# Substitutions in a nanobody directed against FhaB

The target is the FHA domain-containing protein FhaB, from the Terrabacteria group.

Target sequence: MDTSRGQIIVQLQGATVQTVDLTADSLTIGRVPDNGLVLPIPPVSRHHAELRLTAQGPVITDLGSTNGTYVGGVRLVAHQEFPLIPGIPVQIGPFVLTYSPT

Starting nanobody, numbered sequentially along the chain as the target is: QVKLQESGGGLVQPGGSLRLSCASSVPIFRAYITGWYRQAPGKQRELVAGIFSNGMTFYADSVKGRFTISRDDAKNTVFLQMNSLTTEDTAVYYCNALGDEGGEDRDYWGQGTQVTVSS

Folding the sequences together gives this model.
Amino acid sequence: MDTSRGQIIVQLQGATVQTVDLTADSLTIGRVPDNGLVLPIPPVSRHHAELRLTAQGPVITDLGSTNGTYVGGVRLVAHQEFPLIPGIPVQIGPFVLTYSPT
Amino acid sequence: QVKLQESGGGLVQPGGSLRLSCASSVPIFRAYITGWYRQAPGKQRELVAGIFSNGMTFYADSVKGRFTISRDDAKNTVFLQMNSLTTEDTAVYYCNALGDEGGEDRDYWGQGTQVTVSS
């Protein structure tokens, strides 16, 4: 039985366009449909980033994306895990993603 | 330059319907996202509905099941069908397109069309 461990709230221009429950240990993010969170526009790479739920909380990893993944305005180094803090925005293309624990 | 023009607003009784149109001066399908926002007096502009270039749609919770966004690429037009209107839907409705211009992402806004739901 999967139990939600929080949500990712996806916003565009300050408005919520999706909310994704975190029920698996990982969530891929990208333009193509095989991602767990699909952001289907050209500025987003096909397989852009991955969010993993660890014992210490969620982490996000940029998967070598063309336009980058930004946390709090700072571009992530590709393939390095970065911890997510609730309320600290993650930017992928024009989308702002926020982690909201239960 | 992209220019967006909304039409179809007006006065309607509760329970009624309106269909908004947004015409674009350039091919609208080149936009990554097109959609509708609304702003009531004294409130912040909020999302109503959007449609991605691949046809996937999204809606604010407050309008799901009542409003439908659609697109006619041959006419460079995006539509918002609004059914079962209530006074809470009274607002200025704005068309928005987010896309690429000259290698950078640009968003464009129309001037707005007033929708008033009143007895």
């Amino acid at each position: 039985m999967d139990t939600s461990r929080g949500q990712i709230i996806v916003q565009l221009q300050g408005a919520t366009v999706q909310t994704v429950d975190l029920t698996a240990d990982s969530l891929t993010i990208g333009r193509v449909p095989d991602n767990g969170l699909v952001l289907p526009i050209p500025p987003v790479s096909r397989h852009h980033a991955e969010l993993r739920l660890t014992a210490q909380g969620p982490v996000i990893t940029d998967l070598g994306s063309t336009n980058g993944t930004y946390v709090g305005g700072v571009r992530l180094v590709a393939h390095q895990e970065f911890p997510l803090i609730p309320g600290i925005p993650v930017q992928i293309g024009p989308f702002v993603l926020t982690y909201s624990p239960t | 330059q992209v220019k967006l023009q909304e039409s179809g607003g007006g006065l309607v009784q509760p329970g009624g319907s309106l269909r908004l149109s947004c015409a674009s001066s350039v091919p609208i399908f080149r936009a990554y996202i097109t959609g509708w926002y609304r702003q009531a007096p004294g409130k912040q502009r909020e999302l109503v509905a959007g449609i991605f270039s691949n046809g996937m749609t999204f809606y604010a919770d407050s309008v799901k099941g009542r409003f439908t966004i659609s697109r006619d690429d041959a006419k460079n037009t995006v539509f918002l069908q609004m059914n079962s209107l209530t006074t809470e839907d009274t607002a200025v409705y704005y068309c928005n397109a987010l896309g690429d211009e000259g290698g950078e992402d640009r968003d464009y806004w129309g001037q707005g069309t007033q929708v008033t739901v009143s007895s």

All structures and outcomes here are computed predictions, untested by experiment.

1. The Y32W/F52Y/N54V variant is predicted to enhance affinity greatly, and becomes the incumbent. In the binder's CDR1, Trp32 inherits the tyrosine's contacts with target Ile41, Pro42 and Pro43. In CDR2, Tyr52 still meets target Pro40, Ile41 and Phe95, and Val54 still meets Pro40. Binder Met56 now reaches target Val38, and binder Leu98 reaches Leu12. A broader ring and a nonpolar valine plausibly suit this proline-rich loop, although no single substitution can be credited.

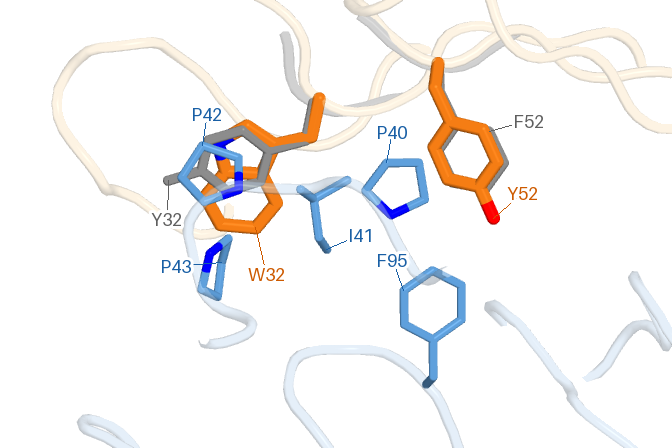
F52Y and Y32W beside target Pro40, Ile41, Pro42, Pro43 and Phe95, with old side chains gray, new ones orange and target residues blue. Only one of the repeated predictions is pictured each time, with dashes for its possible hydrogen bonds; some don't hold up in repeat predictions, and the text doesn't count them.

2. Y52V/V54Y/N96I makes predicted binding much weaker. No reliable pose emerges, so only the former contacts can guide an explanation. Valine is probably too short to replace the ring of Tyr52 against target Pro40, Ile41 and Phe95. The variant also adds bulk beside Pro40 and removes a CDR3 amide that grazes target Gln13.

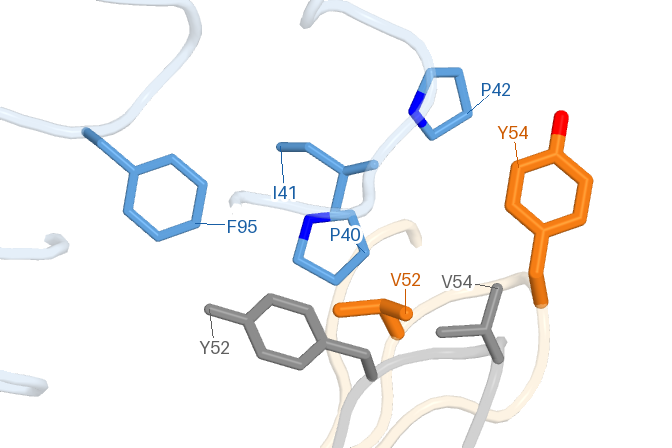
Y52V and V54Y with target Pro40, Ile41, Pro42 and Phe95.

3. The I33L/Y52I/V54N change seems to hurt badly, and the model cannot place the binder with confidence. In the incumbent, Ile33 lies against target Leu12, Ile41 and Phe95, sharing the last two with Tyr52. Both replacements are hydrophobic but differently shaped, which may spoil their joint fit, while Asn54 returns a polar group to the vicinity of Pro40.

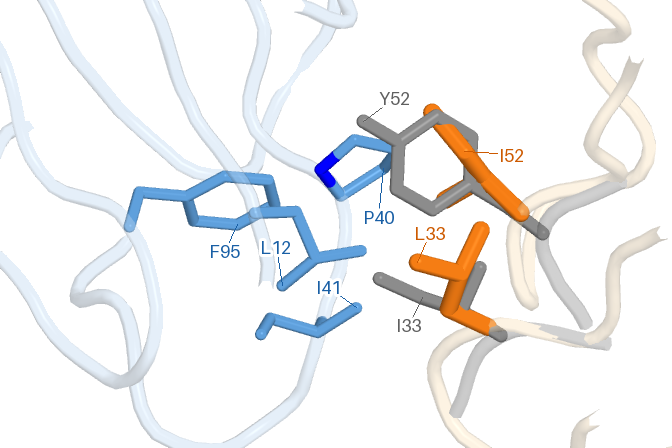
Y52I and I33L, laid onto the incumbent's pose, with target Leu12, Pro40, Ile41 and Phe95.

4. Y52R/F58L/L98Y likely disfavors complex formation strongly, leaving no dependable arrangement of the chains. Arginine would bring charge into the nonpolar site of Tyr52. Leucine offers less surface than Phe58, the CDR2 partner of target Val17, and tyrosine adds bulk and a hydroxyl where Leu98 meets target Leu12 and Pro94. Any of these could contribute.

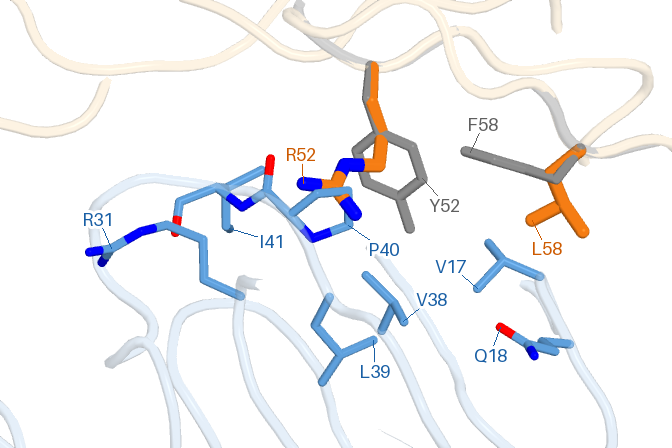
Y52R and F58L, laid onto the incumbent's pose, with target Val17, Arg31, Pro40, Ile41 and nearby residues.

5. If I33L/Y52H/L98N is engineered into this binder, the target is expected to find it a far looser partner. The pose is again uncertain. Histidine keeps a ring at position 52, but a smaller, more polar one, and asparagine removes hydrophobic surface facing target Leu12 and Pro94. Together with the reshaped residue 33, they probably cover the nonpolar patch poorly.

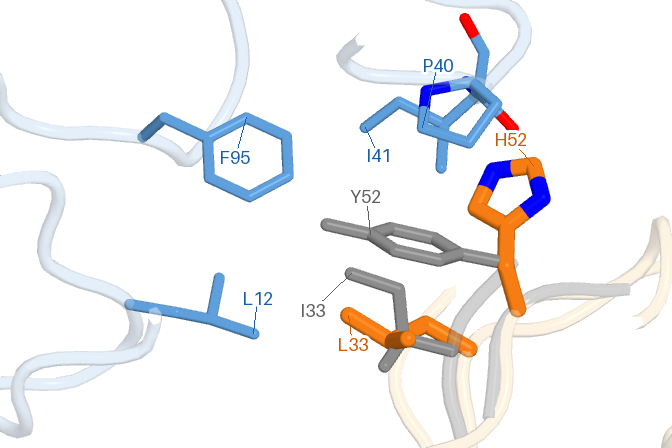
I33L and Y52H, laid onto the incumbent's pose, with target Leu12, Pro40, Ile41 and Phe95.

6. The F58Y/D105M variant is predicted to enhance affinity, and is carried forward. Tyr58 preserves the aromatic contact with target Val17. In CDR3, Asp105 has no persistent partner, whereas Met105 rests against target Pro94, a reasonable match for a flexible, nonpolar side chain. That addition may explain the gain, though the two substitutions are not separated. It comes despite binder Ile33 losing target Phe95 and binder Leu98 losing Leu12.

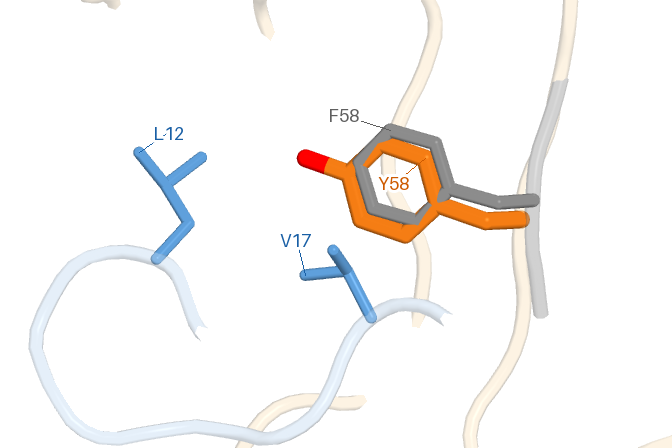
F58Y with target Leu12 and Val17.

7. A31I/I33V/L98F makes modelled binding stronger, and this variant becomes the incumbent. Where Leu98 meets only target Pro94, Phe98 spans Leu12, Gln13 and Pro94. The shorter Val33 merely brushes target Leu12 and Ile41, and binder residue 31 has no lasting contact before or after. The hydrogen bond to target Gln13 passes from binder Tyr37 to Asn96, while framework Leu47 moves from target Val17 to Ala15. One reading is that a larger residue at 98 complements a smaller one at 33.

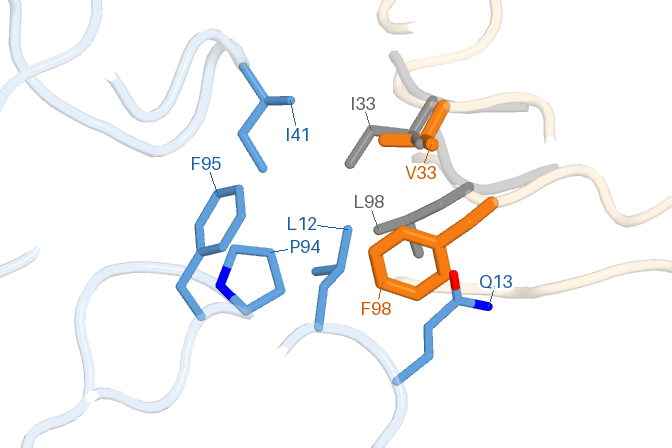
L98F and I33V with target Leu12, Gln13, Ile41, Pro94 and Phe95.

8. The Y52D/Y58L change seems to hurt severely, and yields no trustworthy model of the complex. Both CDR2 tyrosines are lost at once. A carboxylate would be costly to bury against target Pro40, Ile41 and Phe95, and leucine may cover Val17 less well than a ring does.

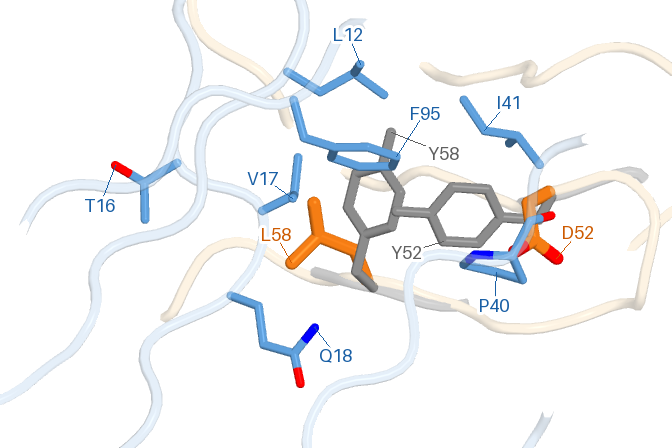
Y52D and Y58L, laid onto the incumbent's pose, with target Val17, Pro40, Ile41, Phe95 and nearby residues.

9. V54R/F98L likely disfavors complex formation. Arg54 gives up the valine's contact with target Pro40 and sits near target Arg31, where like charges would repel. Leu98 retains target Leu12 but loses Gln13 and Pro94. A new hydrogen bond from binder Asp107 to Gln13 apparently does not compensate.

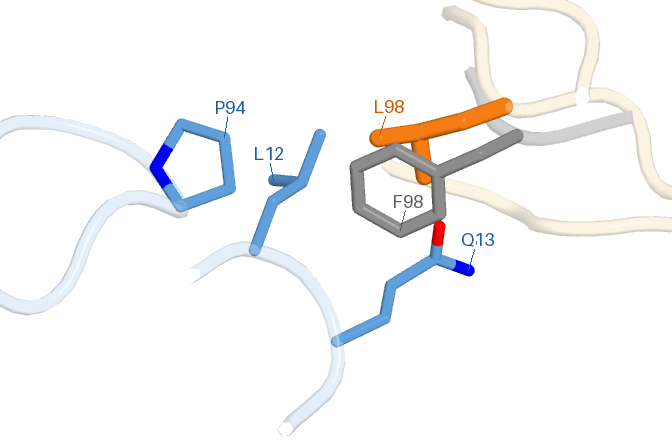
F98L with target Leu12, Gln13 and Pro94.

10. With Y52F/M105F, the binder is expected to be a looser partner for the target. Phe52 keeps the tyrosine's partners and adds target Leu12, while Phe105 extends beyond target Pro94 to Pro43 and Gly93. These wider contacts do not explain the decline. The tyrosine hydroxyl or the flexibility of methionine may matter, but the variant cannot distinguish them.

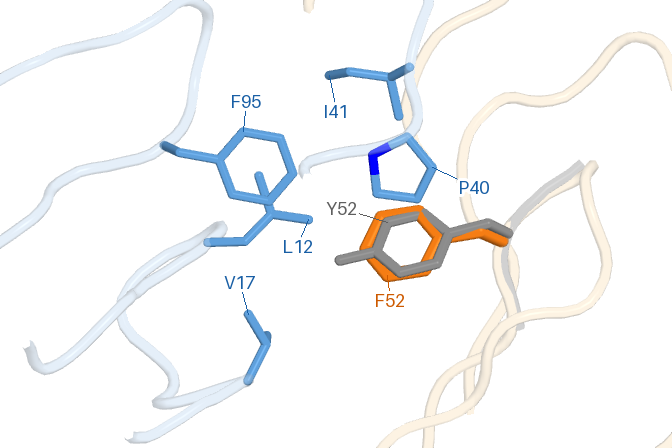
Y52F with target Leu12, Val17, Pro40, Ile41 and Phe95.

11. The Y52W/Y58V/D107G variant is predicted to reduce affinity greatly. Trp52 holds target Pro40 and Ile41 but loses Phe95, suggesting that the larger ring sits differently. Val58 scarcely reaches target Val17, and Gly107, like the aspartate, only grazes Gln13. In the framework, Leu47 shifts from target Ala15 to Val17 and Tyr37 takes up Ala15, apparently without making good the losses.

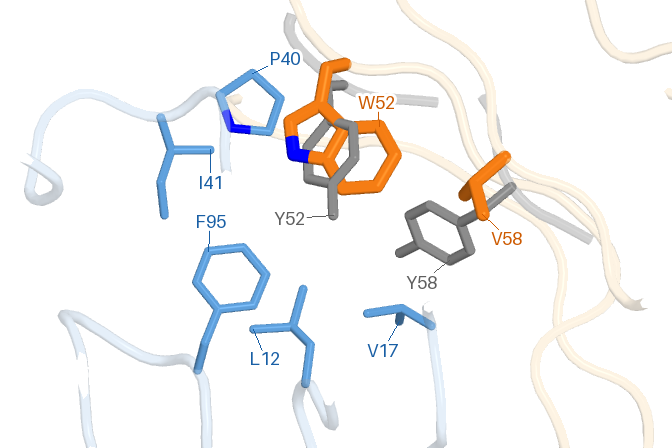
Y52W and Y58V with target Leu12, Val17, Pro40, Ile41 and Phe95.

12. Y52W/Y58R/F98L makes computed binding much weaker. Trp52 now keeps only target Pro40, and Leu98 only Pro94. Arg58 leaves target Val17 to lie against Gln18 and hydrogen-bond with it. Binder Asn96 loses its bond to Gln13, and the framework shifts as in the preceding variant. An exposed polar contact is probably a poor exchange for so much nonpolar packing.

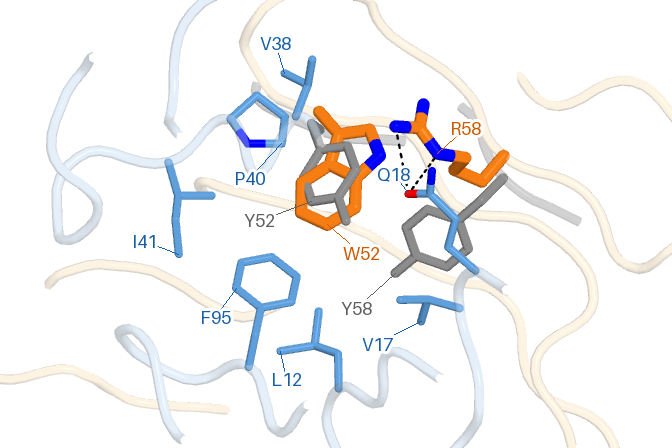
Y52W and Y58R with target Val17, Gln18, Pro40, Ile41, Phe95 and nearby residues.

13. The Y52N/V54I/F98V change seems to hurt greatly, and the binder finds no convincing position. Isoleucine is a conservative replacement beside target Pro40. The likelier causes are the small, polar asparagine facing Ile41 and Phe95, and a valine that may be too short to span Leu12 and Pro94.

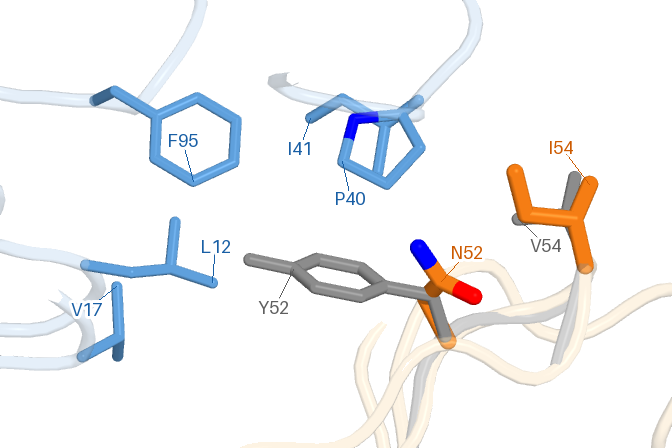
Y52N and V54I, laid onto the incumbent's pose, with target Leu12, Val17, Pro40, Ile41 and Phe95.

14. Y52F/Y58W/N96Y likely disfavors complex formation by a wide margin, with no credible pose. Phe52 is compatible with a modelled complex in variant 10, so suspicion falls more on its companions. Tryptophan may crowd target Val17, and Tyr96 puts a bulky ring in place of the amide that hydrogen-bonds to target Gln13.

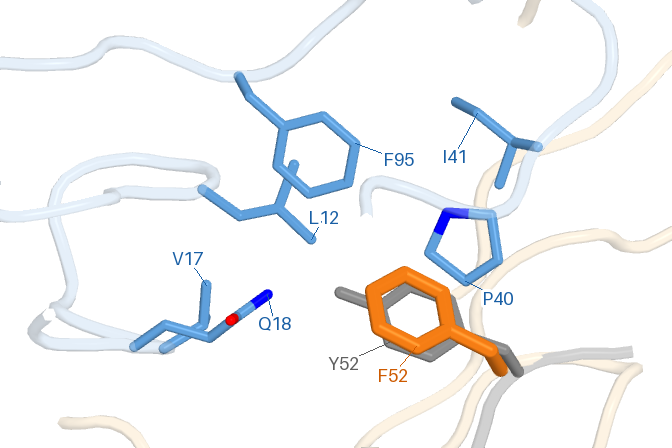
Y52F with target Leu12, Val17, Gln18, Pro40, Ile41 and Phe95.

15. If Y52L/F98I/D107K is introduced, the target is predicted to find the binder a far looser partner. The geometry of the complex is unresolved. Aliphatic chains replace the rings facing target Pro40, Ile41 and Phe95 on one side and Leu12, Gln13 and Pro94 on the other. Hydrophobicity alone may be insufficient, although the charge reversal near Gln13 complicates that inference.

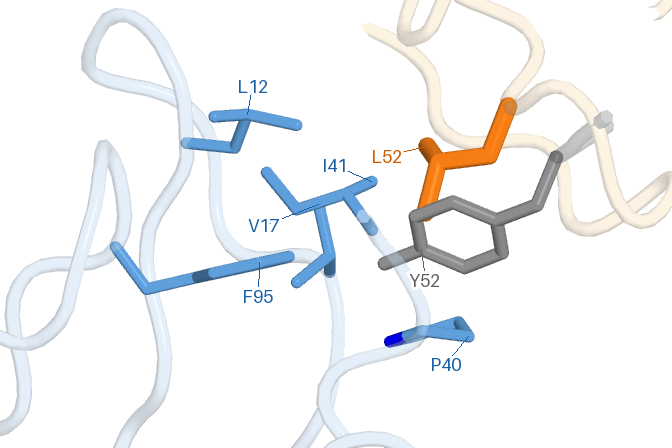
Y52L with target Leu12, Val17, Pro40, Ile41 and Phe95.

16. The W32I/V33L/M56D variant is predicted to reduce affinity sharply, and cannot be placed reliably even with Tyr52 intact. Isoleucine lacks the broad face that Trp32 presents to target Ile41, Pro42 and Pro43. Leucine enlarges the residue beside Leu12 and Ile41, and aspartate brings charge to where Met56 covers target Val38 and Pro40. The loop probably needs nonpolar cover from several directions.

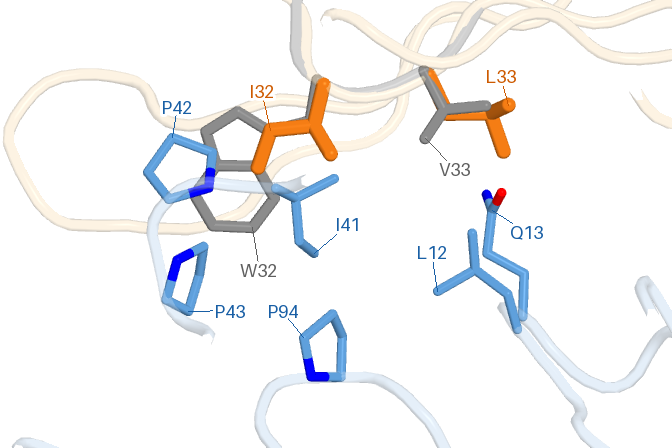
W32I and V33L, laid onto the incumbent's pose, with target Leu12, Gln13, Ile41, Pro42, Pro43 and Pro94.

17. V54N/Y58R/F98L makes predicted binding much weaker. Asn54 has only a glancing contact with target Pro40. Arg58 abandons Val17 for hydrogen bonds to target Gln18 and the backbone of Val38. Leu98 keeps target Leu12 and Pro94 but loses Gln13, which binder Trp109 now touches, and the framework shift of variant 11 recurs. Once more, added hydrogen bonds appear unable to offset diminished packing.

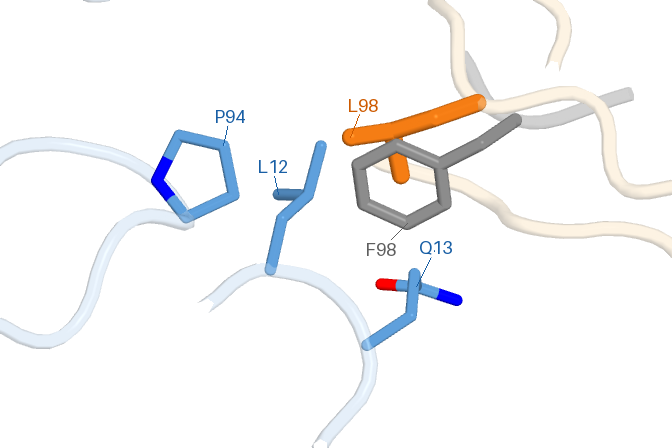
F98L with target Leu12, Gln13 and Pro94.

18. The V33I/Y58K/F98W change seems to hurt. Ile33 makes firmer contact with target Leu12 and Ile41 and adds Phe95, while Trp98 keeps the phenylalanine's partners. Lys58 trades target Val17 for a hydrogen bond to Gln18. In the framework, Tyr37 meets target Gln13 and Ala15, Leu47 loses Ala15, and Arg45 bonds to the Gln13 backbone. Losing the ring at 58 is a plausible cause, as is crowding from enlarging both 33 and 98.

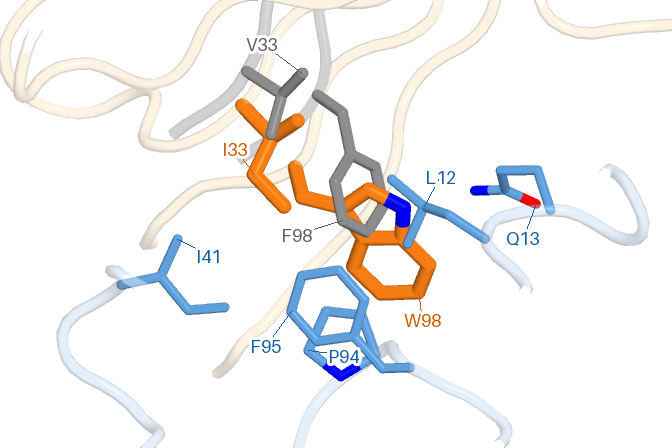
F98W and V33I with target Leu12, Gln13, Ile41, Pro94 and Phe95.

19. Y52H/Y58K/F98I likely disfavors complex formation heavily, and no well-defined pose results. The substitutions alter the rings that face target Pro40, Ile41 and Phe95, Val17, and Leu12, Gln13 and Pro94, respectively. Each has appeared in another unfavorable combination, so their shares of the loss remain unknown.

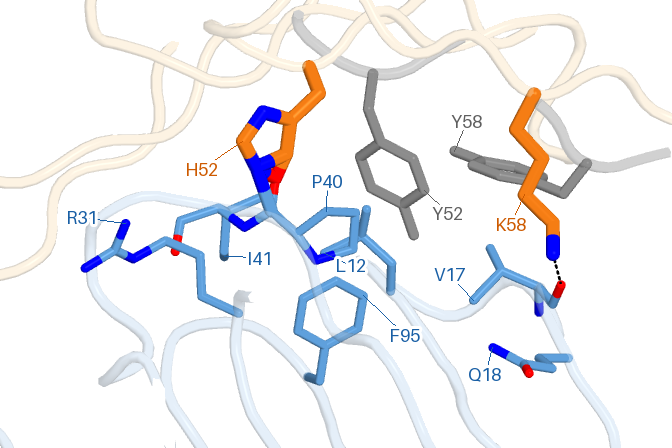
Y52H and Y58K with target Val17, Arg31, Pro40, Ile41, Phe95 and nearby residues.

The best design overall is variant 7, which carries A31I/Y32W/I33V/F52Y/N54V/F58Y/L98F/D105M. It is predicted to bind far better than the starting nanobody, through a confidently modelled interface.

Final sequence: QVKLQESGGGLVQPGGSLRLSCASSVPIFRIWVTGWYRQAPGKQRELVAGIYSVGMTYYADSVKGRFTISRDDAKNTVFLQMNSLTTEDTAVYYCNAFGDEGGEMRDYWGQGTQVTVSS

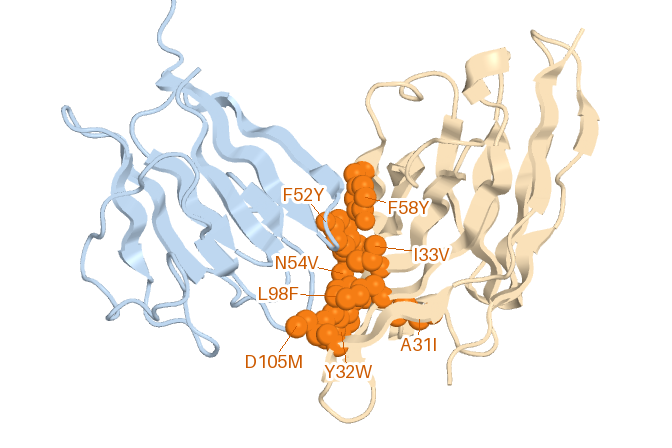
The whole final complex, with the target pale blue, the binder pale orange and the side chains that differ from the start as orange spheres.

For this target, the predictions favor broad nonpolar coverage built around aromatic rings. On the target's proline-rich loop, they favor binder Trp32 against Ile41, Pro42 and Pro43, Tyr52 against Pro40, Ile41 and Phe95, and nonpolar Val54 and Met56 around Pro40. On the adjoining surface, they favor Tyr58 over target Val17, Phe98 across Leu12, Gln13 and Pro94, and Met105 beside Pro94. Binder Leu47 against Ala15, a small residue at 33 and the Asn96 hydrogen bond to Gln13 complete the arrangement.

The predictions disfavor variants with aliphatic, charged or small polar residues, or tryptophan, at binder position 52. They also disfavor those that remove the rings at 32, 58 or 98, place a positive charge at 54 near target Arg31, or exchange packing on Val17 for hydrogen bonds to Gln18. Because every variant combines substitutions, these preferences are inferred from recurring patterns and are not established for any one residue.